A minibinder against a LysR family regulator

A lysine in a surface loop was the most distinctive residue of this site: it formed hydrogen bonds with the end of the binder's first helix and the loop beyond. It belonged to the target, a DNA-binding transcriptional regulator of the LysR family from Variovorax. All structures and changes in binding described here were computed, and none was measured.

Target sequence: MKQFEFTTLKLFLAVADGGSLTTAADKCNIAIAALSKRISDLEASAGTRFFERRARGMSLTPAGRALLQHAREIIYGVERMQSDLLLYSRGIHGLLRIAATASAVAEFLPQELRSFSDAHPEVAIDLTEGTSQKVVEAVLDGRADLGIFLEPVAGNGLVTFPYRRDELCVVVPRGHHLTAQARVRFAETLVYGHIGTETQSSLSQKLMAEGGVDYRVRIRVGSVDAACRMVHAGLGICIAPRLIVENYRDCFSIALVGLDEPWAARQMLVGARSKQGLSGAARAFLRRCVGAGAAQPQRHSPGPIGRAAAAEVSCAAKDLSHEAKHKGPPPSYDPVFPHEDPETTHE

Starting minibinder, 94 residues: MREEARAFAYAVTAYLFFDSDVNFKLKFEIDEDEYMLYIDIILYSRNERHAREALRRIKRLVEDFRREHPDIRVRVEVSYLNLNTAKQTPLEVI

Folding the sequences together gives this model.
Amino acid sequence: MKQFEFTTLKLFLAVADGGSLTTAADKCNIAIAALSKRISDLEASAGTRFFERRARGMSLTPAGRALLQHAREIIYGVERMQSDLLLYSRGIHGLLRIAATASAVAEFLPQELRSFSDAHPEVAIDLTEGTSQKVVEAVLDGRADLGIFLEPVAGNGLVTFPYRRDELCVVVPRGHHLTAQARVRFAETLVYGHIGTETQSSLSQKLMAEGGVDYRVRIRVGSVDAACRMVHAGLGICIAPRLIVENYRDCFSIALVGLDEPWAARQMLVGARSKQGLSGAARAFLRRCVGAGAAQPQRHSPGPIGRAAAAEVSCAAKDLSHEAKHKGPPPSYDPVFPHEDPETTHE
Amino acid sequence: MREEARAFAYAVTAYLFFDSDVNFKLKFEIDEDEYMLYIDIILYSRNERHAREALRRIKRLVEDFRREHPDIRVRVEVSYLNLNTAKQTPLEVI
């Protein structure tokens, strides 16, 4: 197979992202015929197709999806190299890119980052906030060095460690009927209007899928701060992480009620794509997070959470019991392991 | 049971990540009904010596865990993938 050209990988990525040759050709300022030929030449050189034509554009084959993942890592690696070199001219000797959920950013990361920055004043920190799924995607794509996110998102393709735990609670106006109990079941809240947040949206979708619970959001807001203001005004109740809203009781006329549900206890994870190519700064920060997770007292979650944190493939356990006769080379792993060939990108 | 087994799987992962000379893939599963922890490890290197060094350390970690938690059964499968040939070879079942 011929050597891949960097320009060709960029064009491949543009077609994959745009879903059509026309869109990619316009974005890259290249004639459609020239783009089509480069893609065809790439497929011929590889001995396989990466795209299939559809009625409405192009889609990726399994081999195309594998190439896309590698191409993103290579392209983002070059961009990271260029950014690092620019920062050197400013006296900055490294960039640590973290993607994290809003709860991680609000609850734990400020202290962690302060401690890290005191020890590594020459390292710049780039913190991006997103959902657990988007955090995992950012790390897999190489857009972030580390990801901090919540179970049950599996982090498939990452090496993950437990970091911190938090607990969801019900936020109500001071003196609300629910405050008569220290803890309530979620079903007891359903007679009241809810103020929705991104956290609450993900939860309500899961609950509807599991139990058919009809749950209606009266007002939807983009932050826990806004939700607490709506609760203060008497416009409804909300579900939020206790550690965030504890601080708001001084500012708002609200009360917190415990949530008696197994899913209210949440395990936060920290993850990296692999040890290879992880900068010294990212490695040092990750070691701090792993140390913090090991030191935390574990509150037992009644749900089946533990397997998701470290399992990358769920199918292996039963095969372990009868392998004496089948210890030959592994079967084909090509399209099943999206980052199975990490060593071609390290060193 | 679950907490101790998870903590051990993460301890092995942390060793491989921070203190070994190999790349790796690690999967684990906990069977609470059978009091059983399964760990499947693929060690990646260009030098098999580094994989066998990691194997020796993993064996010691398993021995220490069994001593501390004799009621939890542990099965660890370790294989080696040679980065030069892409050939995977079983090393040991612990």

That lysine, K275, bonded to binder residues L16, F17, S20 and V22. The binder's Y10, T13, F17 and F18 lay on a largely hydrophobic surface, and its D19 paired with target R287. Each candidate was compared with the template, the best design up to that point.

The first candidate carried E3F and L16S, and the predicted effect was strongly negative. In the binder's first helix, E3 had rested against target Q298, and the L16 backbone had bonded to target K275. The candidate could not be placed reliably. Serine favors helices less than leucine and may have loosened this one, but neither substitution was tested alone.

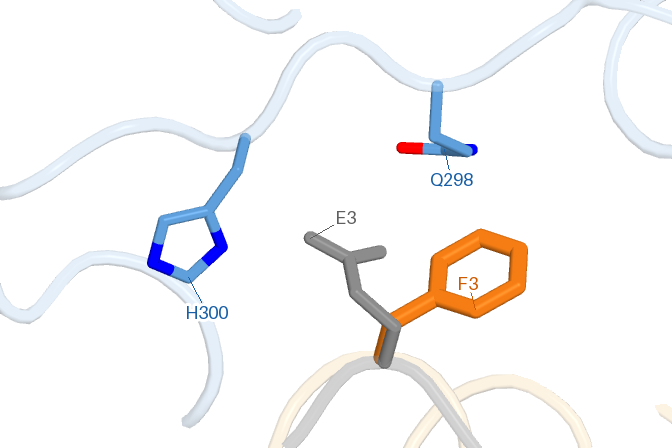
E3F overlaid on the template's pose near target Q298 and H300, with the old side chain gray, the new one orange and target residues blue. These views use one predicted model apiece and draw its polar contacts as dashes; the discussion ignores those that don't recur across predictions.

I30Y with R75W had an essentially neutral predicted effect. The binder shifted, but these positions, in its first and third strands, made no lasting target contact before or after.

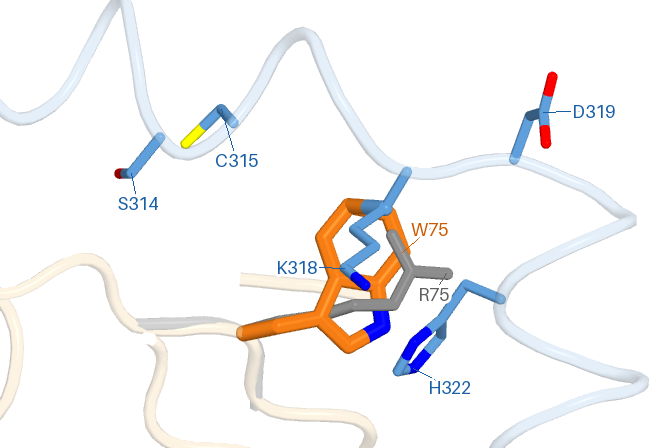
R75W near target C315, K318 and D319, with the template overlaid on the new pose.

For I30E with A86F, the predicted effect was also neutral. Neither strand position engaged the target steadily in either form. The binder moved and lost the hydrogen bond from its F18 backbone to target R283, which suggested that this bond was dispensable.

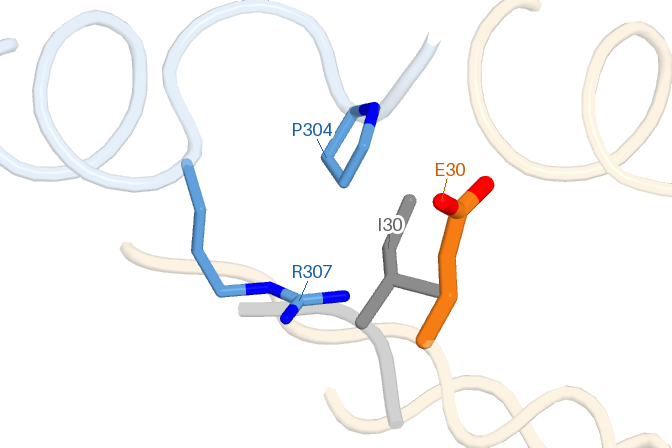
I30E near target P304 and R307.

E3Q and F18D together had a large negative predicted effect. Near the end of the first helix, F18 had nestled among target R283, L286, R287 and V290, and no dependable binding mode emerged afterward. Aspartate probably could not cover the nonpolar L286 and V290, despite the arginines nearby, although E3Q may have contributed.

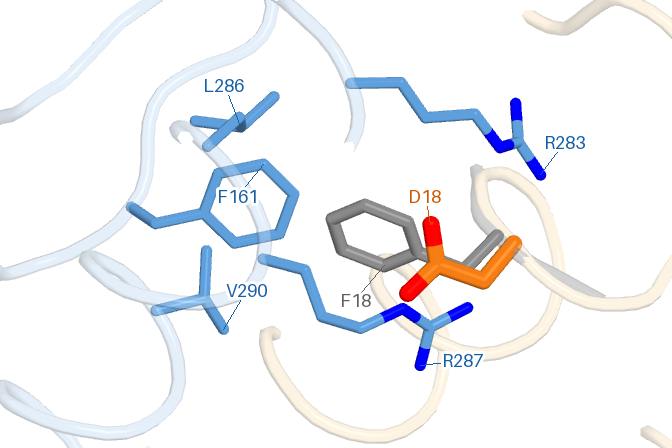
F18D overlaid on the template's pose beside target R283, L286, R287 and V290.

The predicted effect of R75K with E77V was negligible. The pose changed, but old and new side chains alike at these third-strand positions lacked a stable partner on the target.

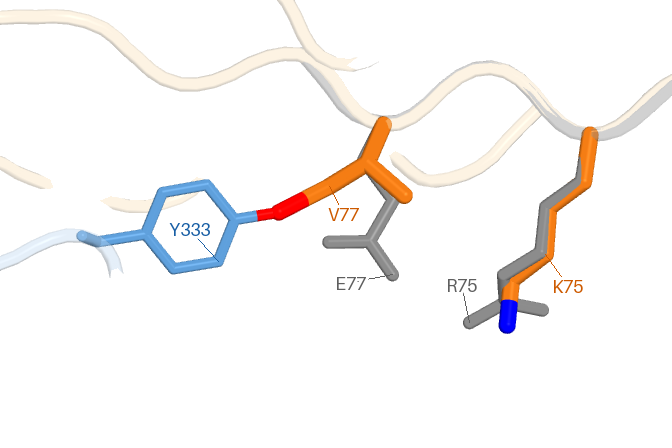
R75K and E77V near target Y333, with the template overlaid on the new pose.

With F17E and E29F, the predicted effect was sharply negative. Binder F17 had occupied a pocket lined by target V159, F161, S274, K275, L278 and L286, whereas E29, in the first strand, had no persistent contact. The candidate found no convincing position, plausibly because burying a carboxylate in a mostly nonpolar pocket is costly.

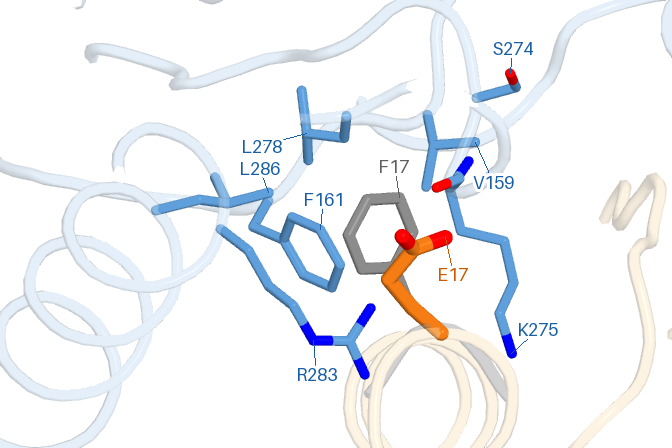
F17E overlaid on the template's pose among target V159, F161, L278 and L286.

The next candidate combined F18V with F24I, for a strongly negative predicted effect. F18 had lain against the target helix bearing L286 and V290, while F24, in the binder's first strand, had only grazed target K275. The new placement was uncertain. Valine is nonpolar but short and a poor helix former, so hydrophobicity alone seemed insufficient at position 18, though F24I could have shared the blame.

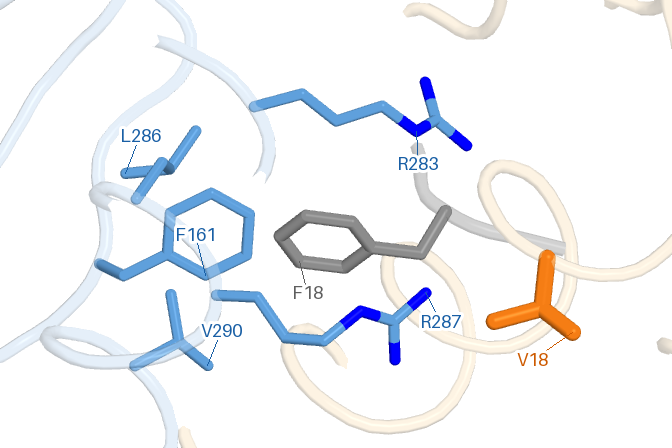
F18V overlaid on the template's pose beside target F161, L286 and V290.

A large negative predicted effect followed R2Q with F17W. At the start of the binder's helix, R2 had merely brushed target S301, whereas F17 had filled the pocket between target V159 and L286. No trustworthy arrangement was obtained. Tryptophan kept the aromatic character but may have been too bulky.

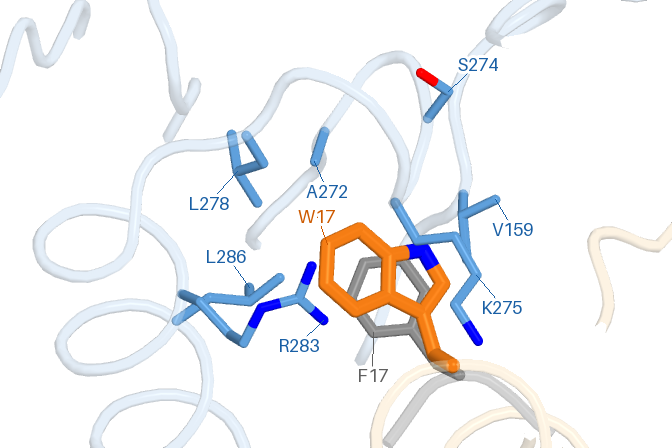
F17W among target V159, A272, L278 and L286.

F17A with Y38R was strongly negative in its predicted effect. Y38, in the second strand, had held no regular target contact, while alanine removed the ring from the F17 pocket, and the complex could not be modelled with confidence. Glutamate, tryptophan and alanine together pointed to a pocket suited to phenylalanine's size and chemistry, although each came with another substitution.

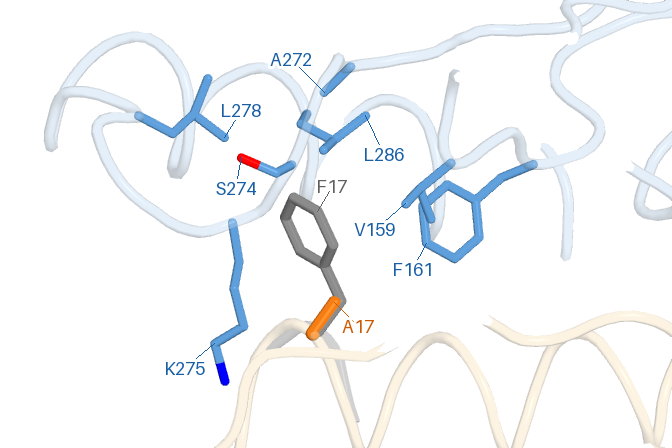
F17A overlaid on the template's pose among target V159, F161, L278 and L286.

For K27E with L61M, the predicted effect was positive, and this candidate replaced the starting design as the template. The binder shifted, yet neither position 27 in its first strand nor 61 in its second helix touched the target consistently, before or after. The contacts did not explain the gain.

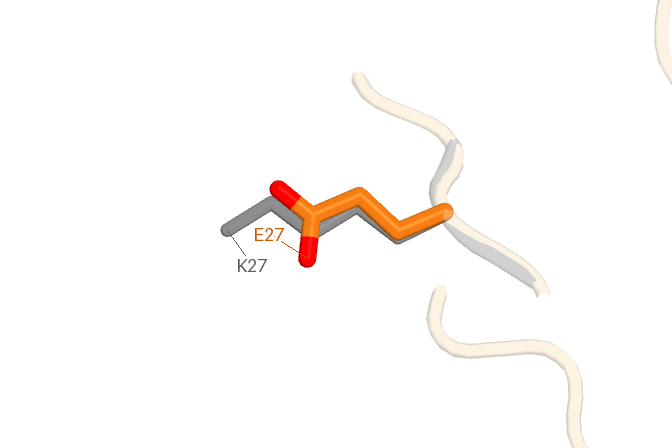
K27E with the template overlaid on the new pose and no target residue near enough to draw.

Y10M and S20D had a strongly negative predicted effect and were not kept. In the first helix, Y10 had leaned on target F161 and P162, but methionine only skimmed T160 and F161. In the binder's loop, S20 had bonded to target K275, whereas aspartate formed a salt bridge with R283. As the binder moved, its A14 met target F161, and its D19 exchanged the salt bridge with target R287 for a backbone hydrogen bond to K275. The new contacts apparently did not repay the losses.

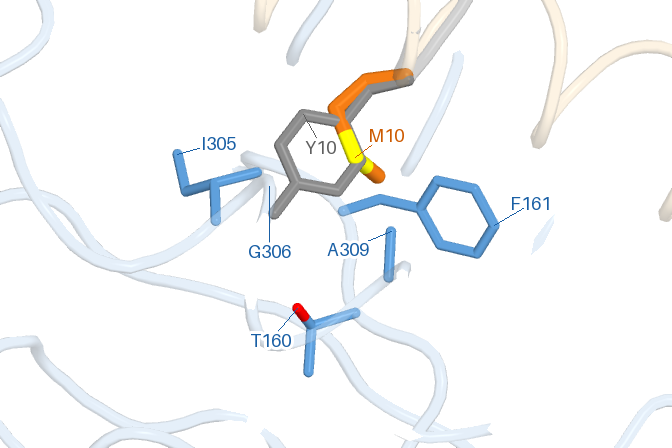
Y10M near target T160 and F161, with the template overlaid on the new pose.

R2Y and T13Q had a positive predicted effect and entered the template. Position 2 had no firm contact in either design. In the first helix, T13 had touched target F161, while the longer glutamine reached V159 as well and hydrogen-bonded to the backbone of target T160. An amide suits the exposed backbone of a strand, making T13Q the likelier contributor, though it was not isolated. The shifted pose also let binder R6 bond to target Q267, close to the like charge of target R165.

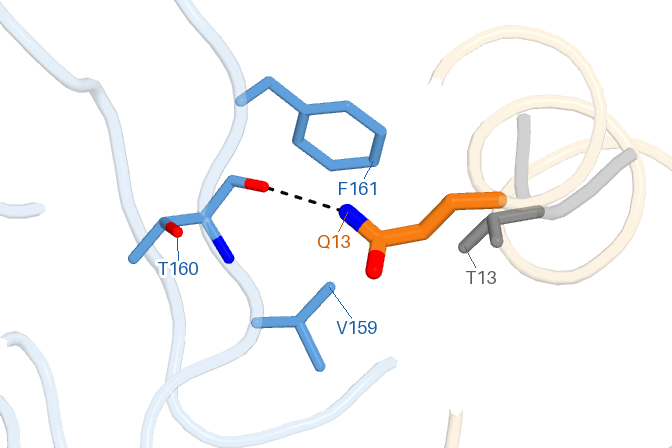
T13Q beside target V159, T160 and F161.

The predicted effect of R6N with K25E was positive, and both were kept. In the first helix, N6 made no sustained contact, giving up the bond to target Q267 but also the positive charge near R165. In the first strand, K25 had lacked a steady partner in the template, whereas E25 formed a salt bridge with target R65. The binder resettled, with its I42 and Y44 against R65 and its N23 hydrogen-bonded to target Q69. Better charge matching at either position could have accounted for the gain.

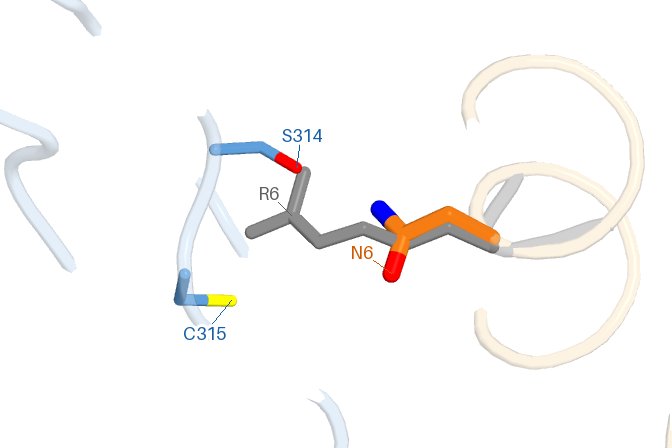
R6N near target S314 and C315, with the template overlaid on the new pose.

That candidate was the best overall, carrying R2Y, R6N, T13Q, K25E, K27E and L61M. Its predicted binding was far better than that of the start, and its interface was modelled with confidence.

Final sequence: MYEEANAFAYAVQAYLFFDSDVNFELEFEIDEDEYMLYIDIILYSRNERHAREALRRIKRMVEDFRREHPDIRVRVEVSYLNLNTAKQTPLEVI

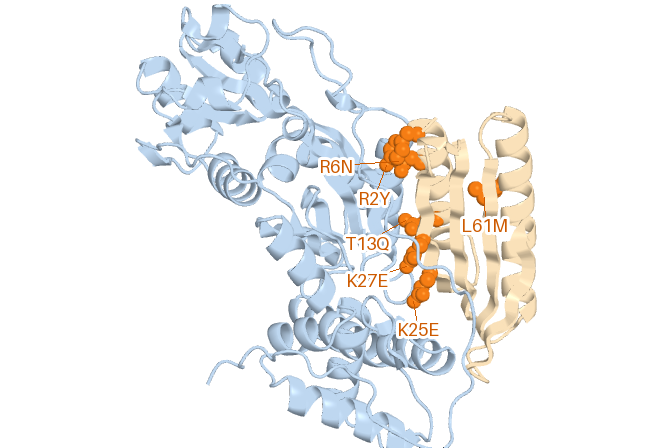
The whole final complex, with the target pale blue, the binder pale orange and side chains that differ from the start as orange spheres.

The predictions favored a binder helix with phenylalanine at 17, in the pocket by target V159, F161 and L278, and at 18, against target L286 and V290. Around these, the preferred binder had tyrosine at 10 over target F161 and P162, glutamine at 13 reaching the T160 backbone, aspartate at 19 facing R287, and serine at 20 in a loop bonded to K275. Its strands supplied a second surface, with acidic E25, nonpolar I42 and aromatic Y44 around target R65, polar N23 at Q69, and L81 and the nearby loop residue L83 against A66. Since substitutions came in pairs, these preferences remained inferences. The predictions disfavored candidates that put a charged, smaller or bulkier residue at 17, removed the ring at 10 or 18, or placed serine at 16 or aspartate at 20, where the binder held the target's lysine.